Designing a minibinder against a DUF3795 domain-containing protein

The target is a DUF3795 domain-containing protein, possibly just one domain of it. Its site combines short helices with neighbouring loops, and the binder is a 70-residue miniprotein. All structures and outcomes here come from computer prediction, and none from experiment.

Target sequence: MMSGDRDIFEPTLTRCGYRCDLCLAYRRNVEIHPFNQQLLSDGWYQYFGFRIEPEKIICDGCMANGPILIDRTCPVRPCVIARGIENCSACANFACEKLQERIVEYDEVYTRIGGKIPDDDYLNFIQPYENRRRLEHYLKTGEVIR

Starting binder: GARRRRRLSREKLEFMKRYMRRRMRQIKDEEEFQDFLRRILRMMRKFDDADYQEVREFSRELLREFRRRQ

Predicted starting complex, target first:
């Protein structure tokens, strides 16, 4: 999915620091670009080693009320809700064990892949989930970066 | 009949072809590459037949290119 197709929407920062508006599985993005389900199934396998069948790759986003989510067992969402905070950047126990299992960092992916990551692959499969840097920036500035 | 199935824009088709070519260069194992192409074509069956045939022909060209590079 080309990045320009997503840039027209407001940033949607999740509780764990993902950006739903950048995620190929987000319902709006799947409707714009139906290939997303197959692309993400293959891209998640390539870069993170897990595979979800394309027909299951659709998500309403963590911030929605009563959402259909891909990870229905996520421990972060109920934790953040119970604490009454916006996202993990406001938690005194930042980068706890629950959040650590969901952290995606470019350098760790680069090392695991052992090489160059094409720009389109970064934008589609990695950047939406680069949450630690995004949450740290949000804490300091109140701004949601890509 | 419903002759006007959803057509993909030229931009979306070209994006897909660029992605397929990139995967051809990244995948080392032929069986893995054939499986990847099959997954793409299975997804493409949901679109207009003209779009399907265009991607199918491109996948055949890529598989021939992949084999020449072995």
């Amino acid at each position: 999915m080309m990045s320009g197709d997503r840039d027209i929407f407001e940033p949607t920062l999740t509780r764990c620091g993902y950006r739903c508006d950048l995620c190929l599985a987000y319902r709006r993005n799947v409707e714009i670009h139906p290939f997303n389900q197959q692309l993400l199934s293959d891209g998640w396998y390539q870069y993170f080693g897990f595979r979800i069948e394309p027909e299951k790759i659709i998500c309403d986003g963590c911030m929605a009320n009563g959402p259909i989510l891909i990870d229905r067992t996520c421990p972060v969402r109920p934790c953040v809700i119970a604490r009454g905070i916006e996202n993990c950047s406001a938690c005194a126990n930042f980068a706890c064990e629950k959040l650590q299992e969901r952290i995606v960092e470019y350098d760790e992916v680069y090392t695991r892949i052992g090489g160059k990551i094409p720009d389109d692959d970064y934008l589609n499969f990695i950047q939406p989930y680069e949450n630690r840097r995004r949450l740290e920036h949000y804490l300091k500035t109140g701004e949601v970066i890509r | 009949g419903a002759r006007r199935r959803r057509r993909l824009s030229r931009e979306k088709l070209e994006f897909m072809k660029r992605y397929m070519r990139r995967r051809m260069r990244q995948i080392k194992d032929e069986e893995e590459f054939q499986d990847f192409l099959r997954r793409i074509l299975r997804m493409m069956r949901k679109f207009d037949d003209a779009d399907y045939q265009e991607v199918r022909e491109f996948s055949r060209e890529l598989l021939r290119e992949f084999r020449r590079r072995q």

The site includes the target's Met1 and Met2, the stretch from His33 to Pro54, and residues between Pro118 and Phe125. Every replacement is in the binder. Each mutant is compared with the parent, the best design so far, which changes only when a mutant ranks better.

1. Problem: Phe15, in the binder's first helix, lies against target Met1 and Met2. What does p.Phe15Met do? Solution: It ranks far worse, and no reliable binding pose emerges. With the neighbouring binder residues as they stand, a flexible chain may be a poor substitute for the broad ring.

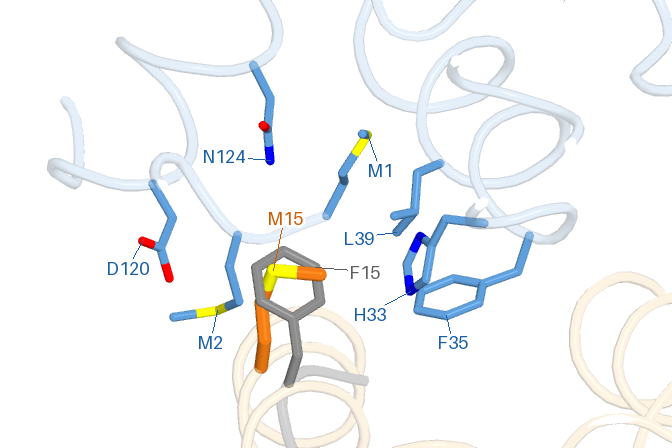
p.Phe15Met near target Met1, Met2 and Leu39, with the old side chain gray, the new one orange and target residues blue. Here and below, any dashes link polar atoms that lie close in one sampled model; the text goes by what most predictions agree on, which may be fewer bonds.

2. Problem: Glu11, a turn earlier, touches target Met2. How does p.Glu11Asp fare? Solution: Predicted binding is essentially unchanged, so the parent stays. Asp11 still reaches Met2, and binder Arg39 now touches target Arg51. The extra length of glutamate seems dispensable.

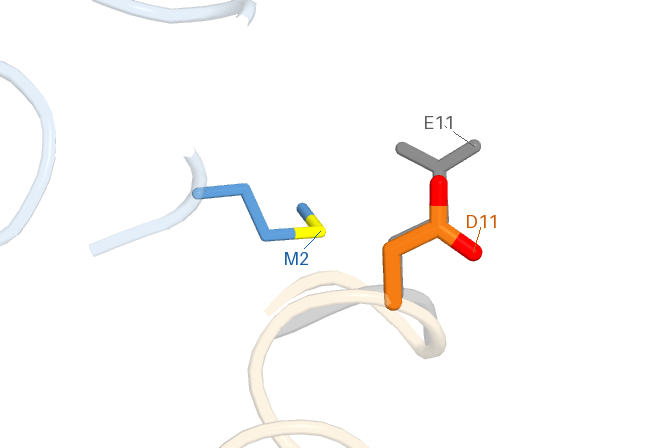
p.Glu11Asp beside target Met2.

3. Problem: Glu11 meets target Met2, Phe36 in the second helix meets target Asp42, and the loop residue Phe47 covers target Pro34 and Phe35. What follows from p.Glu11Ile + p.Phe36Met + p.Phe47Met? Solution: The mutant is expected to be a much weaker binder and cannot be placed with confidence. Losing two rings and a charge may all matter, but their effects cannot be separated.

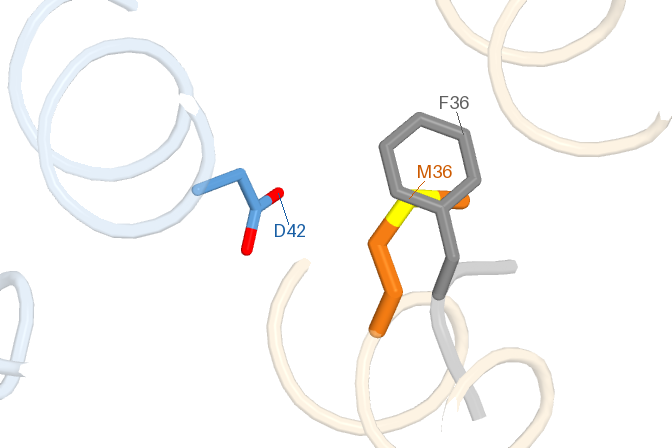
p.Phe36Met beside target Asp42.

4. Problem: Lys12 hydrogen-bonds to the backbone of target Ile32 and touches His33, while Phe47 rests on target Pro34 and Phe35. What about p.Lys12Arg + p.Phe47Tyr? Solution: Predicted binding is sharply reduced, with no dependable pose. Although both replacements are conservative, the larger charged head or the added hydroxyl could fit poorly here.

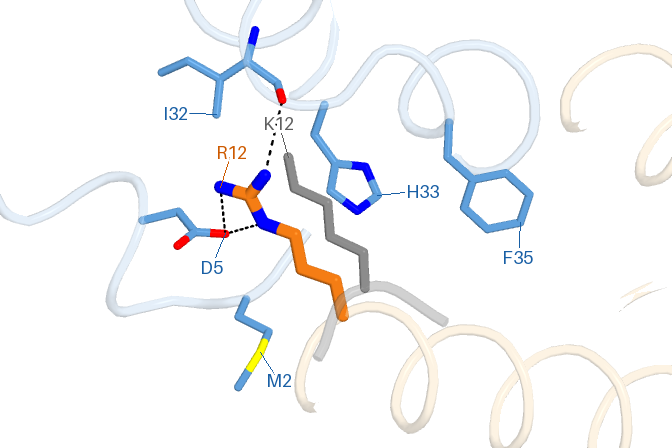
p.Lys12Arg near target Ile32, His33 and Phe35.

5. Problem: Met16 and Met44, one from each helix, both contact target Phe35. How does p.Met16Val + p.Met44Leu compare? Solution: It ranks better and becomes the parent. Both new residues keep the Phe35 contact, binder Phe15 gains target Leu39, and binder Arg39 touches target Arg51. Branched, less flexible side chains may seat the ring more snugly, though neither is tested alone.

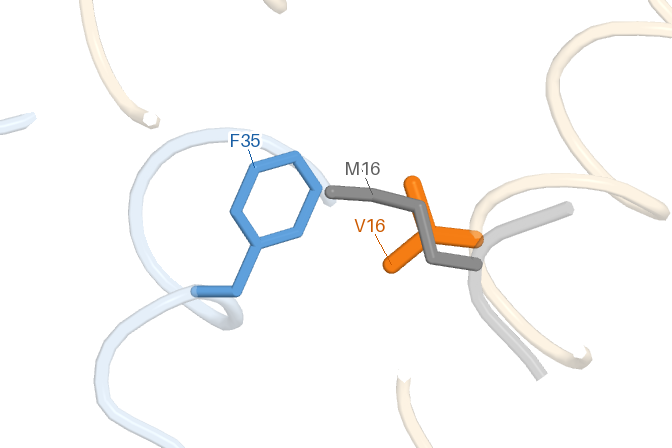
p.Met16Val beside target Phe35.

6. Problem: Lys12 engages target Ile32 and His33, and Tyr19 in the first helix lies on target Leu39 and Phe125. What comes of p.Lys12Tyr + p.Tyr19His? Solution: The pair is predicted to be very harmful, leaving the pose uncertain. The smaller, more polar histidine may cover that hydrophobic patch poorly, but this mutant alone cannot assign blame.

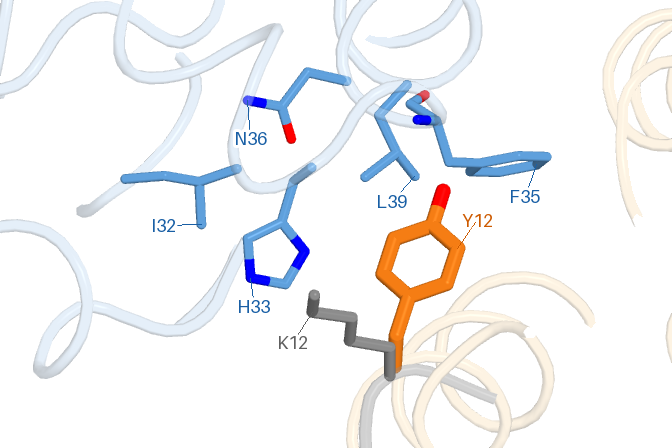
p.Lys12Tyr laid onto the parent's pose, near target Ile32, His33, Phe35, Asn36 and Leu39.

7. Problem: Gln26, late in the first helix, hydrogen-bonds to target Gln46. What is the effect of p.Gln26Arg? Solution: Predicted binding is greatly reduced, and the model finds no convincing arrangement. Glutamine can both donate and accept hydrogen bonds, whereas arginine only donates. Its length and charge may also be unwelcome in an already arginine-rich helix.

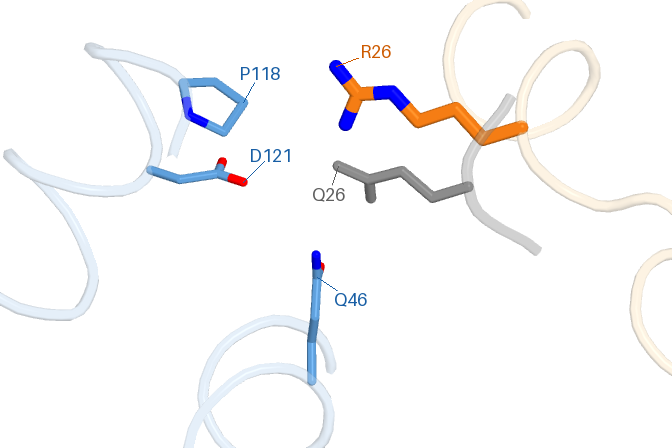
p.Gln26Arg near target Gln46, Pro118 and Asp121.

8. Problem: Arg6, in the opening loop, touches target Pro34. Phe15 now contacts target Met1, Leu39 and Asp120, and Ile40 in the second helix meets target Phe35. Where does p.Arg6Pro + p.Phe15Met + p.Ile40Val rank? Solution: Far worse, without a trustworthy pose. Met15 again appears alongside Lys12 in a losing design, though a stiffened loop or reduced coverage of Phe35 could contribute.

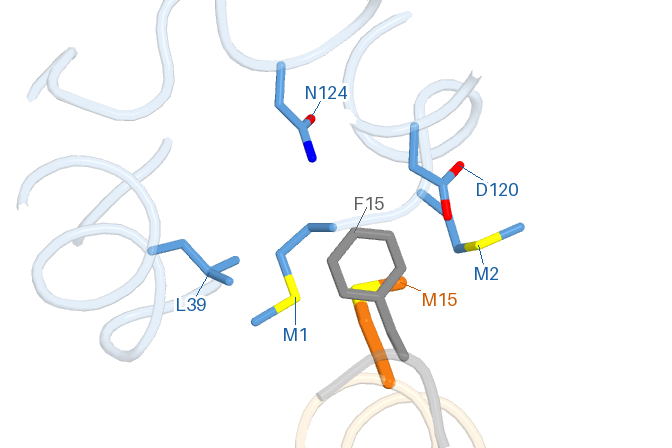
p.Phe15Met near target Met1, Met2, Leu39 and Asp120.

9. Problem: Phe15 contacts target Met1, Leu39 and Asp120, Val16 touches target Phe35, and Arg23 hydrogen-bonds to target Gln46. What happens with p.Phe15Ile + p.Val16Asn + p.Arg23Ser? Solution: A much weaker binder is expected, and its placement is unresolved. A polar amide beside Phe35 and a serine too short for Gln46 are plausible causes, as is the reshaped position 15.

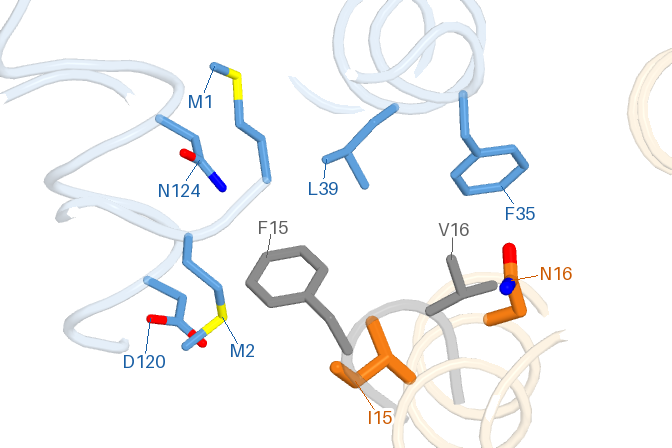
p.Phe15Ile + p.Val16Asn near target Met1, Met2, Phe35 and Leu39.

10. Problem: Phe47 sits against target Pro34 and Phe35. How does p.Phe47Ile do on its own? Solution: It is predicted to be very harmful. Ile47 makes no lasting target contact, the binder shifts, and its Arg39 leaves target Arg51. Hydrophobicity alone seems insufficient: the reach and flat face of the phenyl ring probably matter.

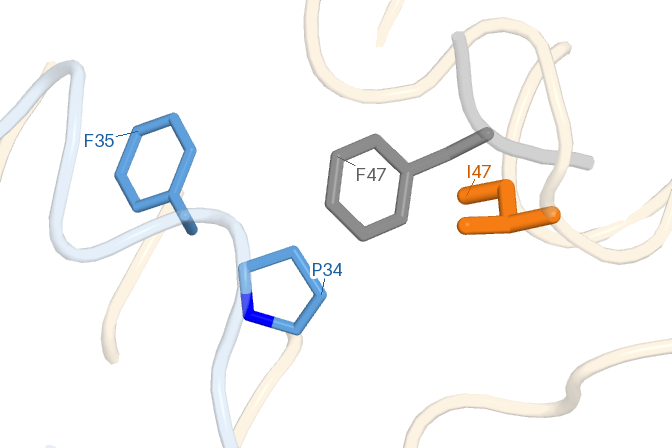
p.Phe47Ile beside target Pro34 and Phe35.

11. Problem: Lys12 engages target Ile32 and His33, Phe15 contacts target Met1, Leu39 and Asp120, and Lys46 in the second helix has no stable target partner. What results from p.Lys12Tyr + p.Phe15Met + p.Lys46Gln? Solution: Predicted binding is improved, and all three carry forward. Tyr12 spreads across target Met2, His33, Phe35 and Leu39 and hydrogen-bonds to Asn36, including its backbone. Met15 touches target Met2 and Leu39, while Gln46 of the binder makes no steady contact. Binder Tyr19 takes over from Arg23 in hydrogen-bonding to target Gln46 and also reaches target Asp121. Tyr12 and Met15 each appeared in losing mutants, so they may work together, the new ring supplying aromatic surface while methionine makes room. No mutant isolates that pairing.

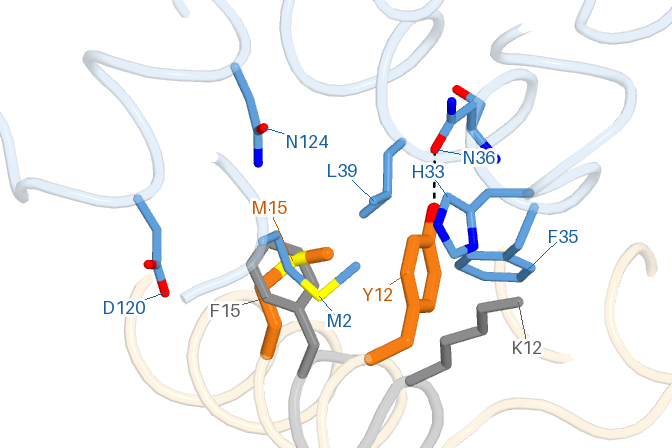
p.Lys12Tyr + p.Phe15Met near target Met2, His33, Phe35, Asn36 and Leu39.

12. Problem: Asp48, in the loop just after Phe47, has no regular contact with the target. What does p.Asp48Pro change? Solution: It is predicted to be helpful and gives the next parent. Pro48 also stays off the target, and binder Arg5 replaces Arg6 against target Pro34. The contacts do not explain the gain, though proline might steady the loop carrying Phe47.

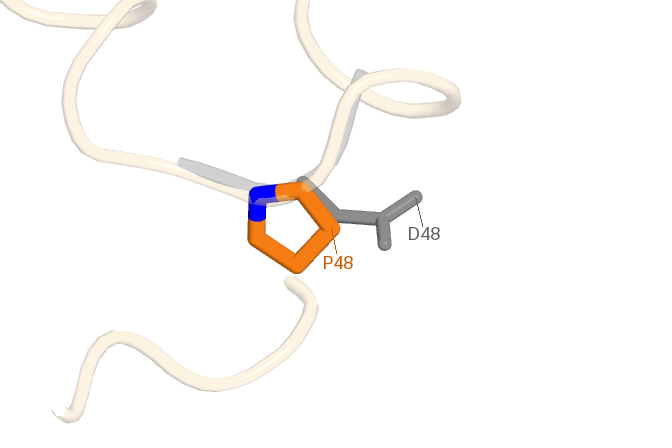
p.Asp48Pro, with no target residue close enough to be drawn.

13. Problem: Val16 touches target Phe35. Arg22, in the first helix, lies on target Pro118 and forms salt bridges with Asp120 and Asp121. Met43, in the second, contacts target Phe35, Gln38 and Pro54. What about p.Val16Trp + p.Arg22His + p.Met43Asn? Solution: This ranks far worse and yields no credible pose. Crowding at 16, lost charge at 22 and polarity at 43 could each be responsible.

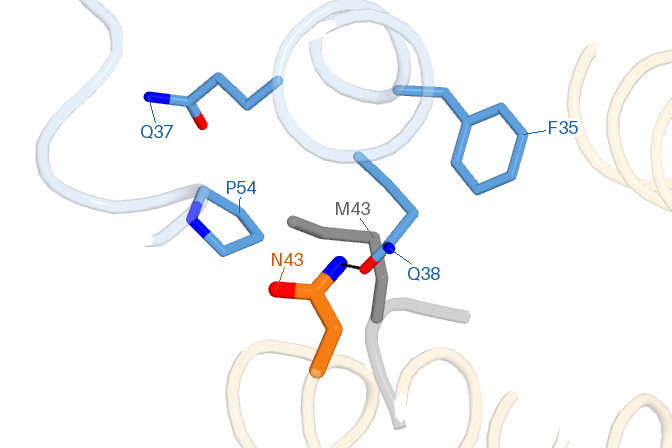
p.Met43Asn near target Phe35, Gln38 and Pro54.

14. Problem: In this parent, Glu11 no longer holds a steady target contact. How does p.Glu11Tyr fare? Solution: Predicted binding is heavily reduced, with the pose in doubt. No lost contact accounts for this. A ring may crowd the start of the target chain, or the highly positive binder may benefit from an acid here.

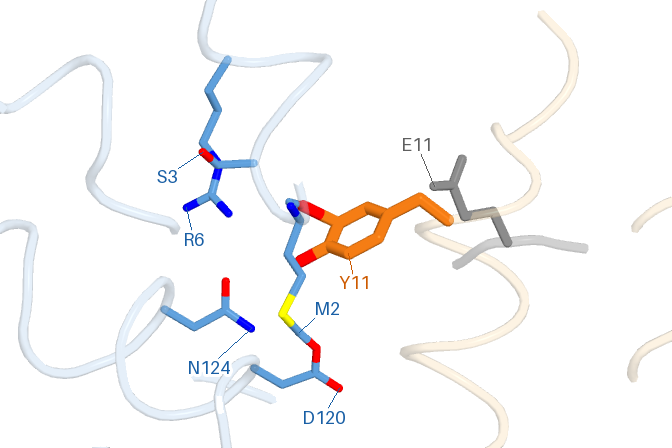
p.Glu11Tyr near target Met2, Ser3 and Arg6.

15. Problem: Tyr19 contacts target Leu39, Asp121 and Phe125 and hydrogen-bonds to target Gln46, while Ile40 meets target Phe35. What does p.Tyr19Phe + p.Ile40Phe bring? Solution: The mutant is expected to be a far weaker binder. Phe19 touches target Leu39, Asp42 and Phe125 but cannot make the hydrogen bond. Phe40 reaches target Phe35, Gln38 and Leu39, while binder Tyr12 loses target Met1 and binder Met43 loses target Pro54. The missing hydroxyl or the added bulk may unsettle the interface.

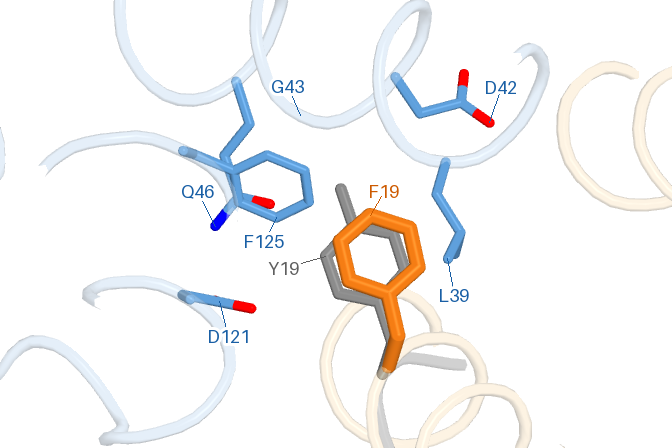
p.Tyr19Phe near target Leu39, Asp42, Gln46 and Phe125.

16. Problem: Tyr19 spans target Leu39, Gln46, Asp121 and Phe125, Arg23 leans on target Gln46, and Ile40 touches target Phe35. How does p.Tyr19His + p.Arg23Gln + p.Ile40Thr compare? Solution: It ranks far worse. His19 keeps target Leu39, meets Phe35 and hydrogen-bonds to Asp42, but gives up its other partners. Gln23 moves to target Asp42, and Thr40 stays on target Phe35, which binder Phe47 loses. The new hydrogen bond apparently cannot offset the lost coverage, though no single replacement can be blamed.

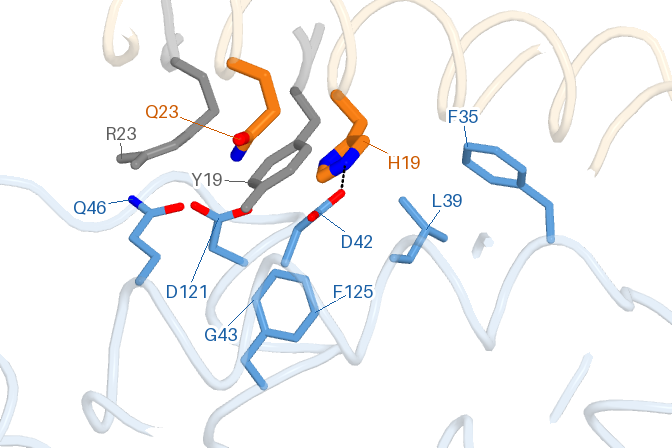
p.Tyr19His + p.Arg23Gln near target Leu39, Asp42, Gln46 and Phe125.

17. Problem: Glu11 remains without a consistent target partner. What is the effect of p.Glu11Trp? Solution: It is predicted to be strongly harmful. Trp11 reaches target Gly4, Asp5 and Arg6, but the pose moves. Binder Tyr12 loses target Met1, and binder Tyr19 trades target Gln46 and Asp121 for Phe35 and Asp42. New contacts at the edge seem to displace better ones in the centre.

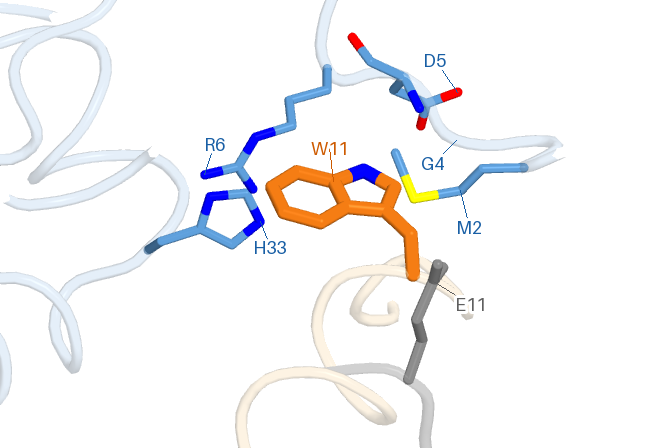
p.Glu11Trp near target Gly4, Asp5 and Arg6.

18. Problem: Leu8, in the opening loop, only grazes target Phe35. Tyr19 spans target Leu39, Gln46, Asp121 and Phe125, and Phe47 covers target Pro34 and Phe35. What follows from p.Leu8Val + p.Tyr19Asn + p.Phe47Trp? Solution: Predicted binding is drastically reduced, and no clear pose is found. Asparagine is probably too short to do the work of tyrosine, and tryptophan may be oversized, but the causes are entangled.

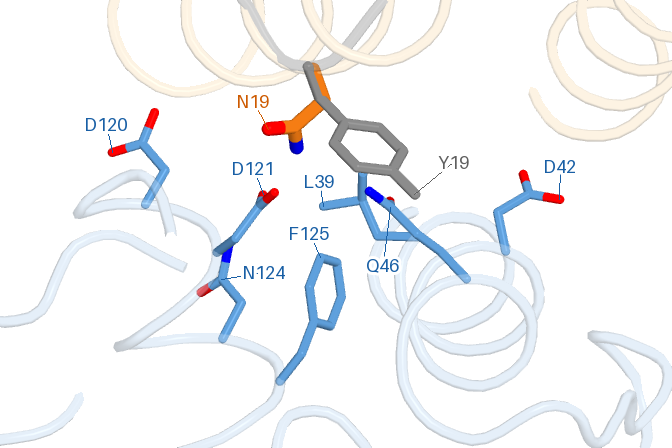
p.Tyr19Asn laid onto the parent's pose, near target Leu39, Gln46, Asp121 and Phe125.

19. Problem: Arg22 rests on target Pro118 and pairs with Asp120 and Asp121. Where does p.Arg22Tyr rank? Solution: Far worse, with no secure placement. Tyrosine might lie against proline, but it cannot form salt bridges, suggesting that this acidic patch needs a positive partner.

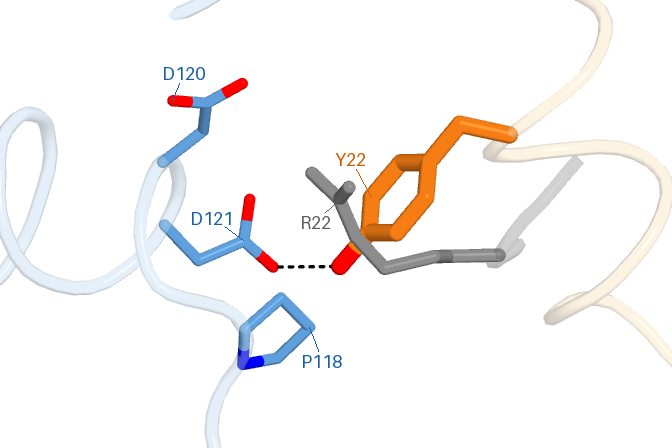
p.Arg22Tyr near target Pro118, Asp120 and Asp121.

The best design is mutant 12, carrying p.Lys12Tyr + p.Phe15Met + p.Met16Val + p.Met44Leu + p.Lys46Gln + p.Asp48Pro. It ranks far better than the start, and its interface is predicted with confidence.

Final binder: GARRRRRLSREYLEMVKRYMRRRMRQIKDEEEFQDFLRRILRMLRQFPDADYQEVREFSRELLREFRRRQ

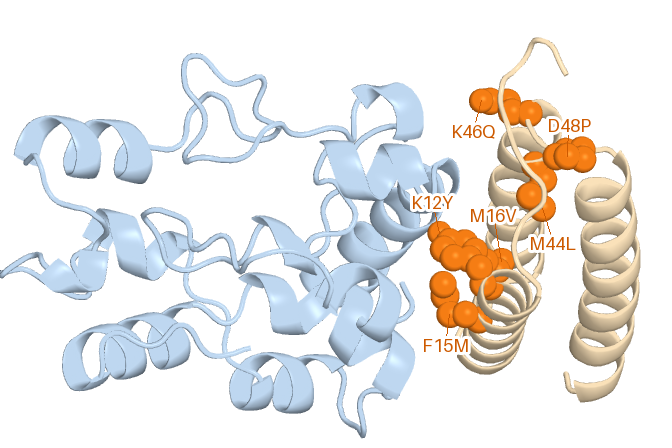
The whole final complex, with the target pale blue, the binder pale orange and side chains that differ from the start as orange spheres.

The predictions favor a hydrophobic cup around target Phe35, built from binder Tyr12, Val16, Ile40, Met43, Leu44 and Phe47, with a phenyl ring at 47 also covering target Pro34. Met15 is favored only in the design that also introduces Tyr12 and Gln46 into the binder. Tyrosine at 19 offers a ring for target Leu39 and Phe125 and a hydroxyl for target Gln46, although it is never replaced alone. On the polar side, the predictions favor Arg22 against target Asp120 and Asp121 and Gln26 against target Gln46, with proline at 48 outside the interface. They disfavor large rings at 11, arginine at 26, isoleucine at 47 and giving up the positive charge at 22.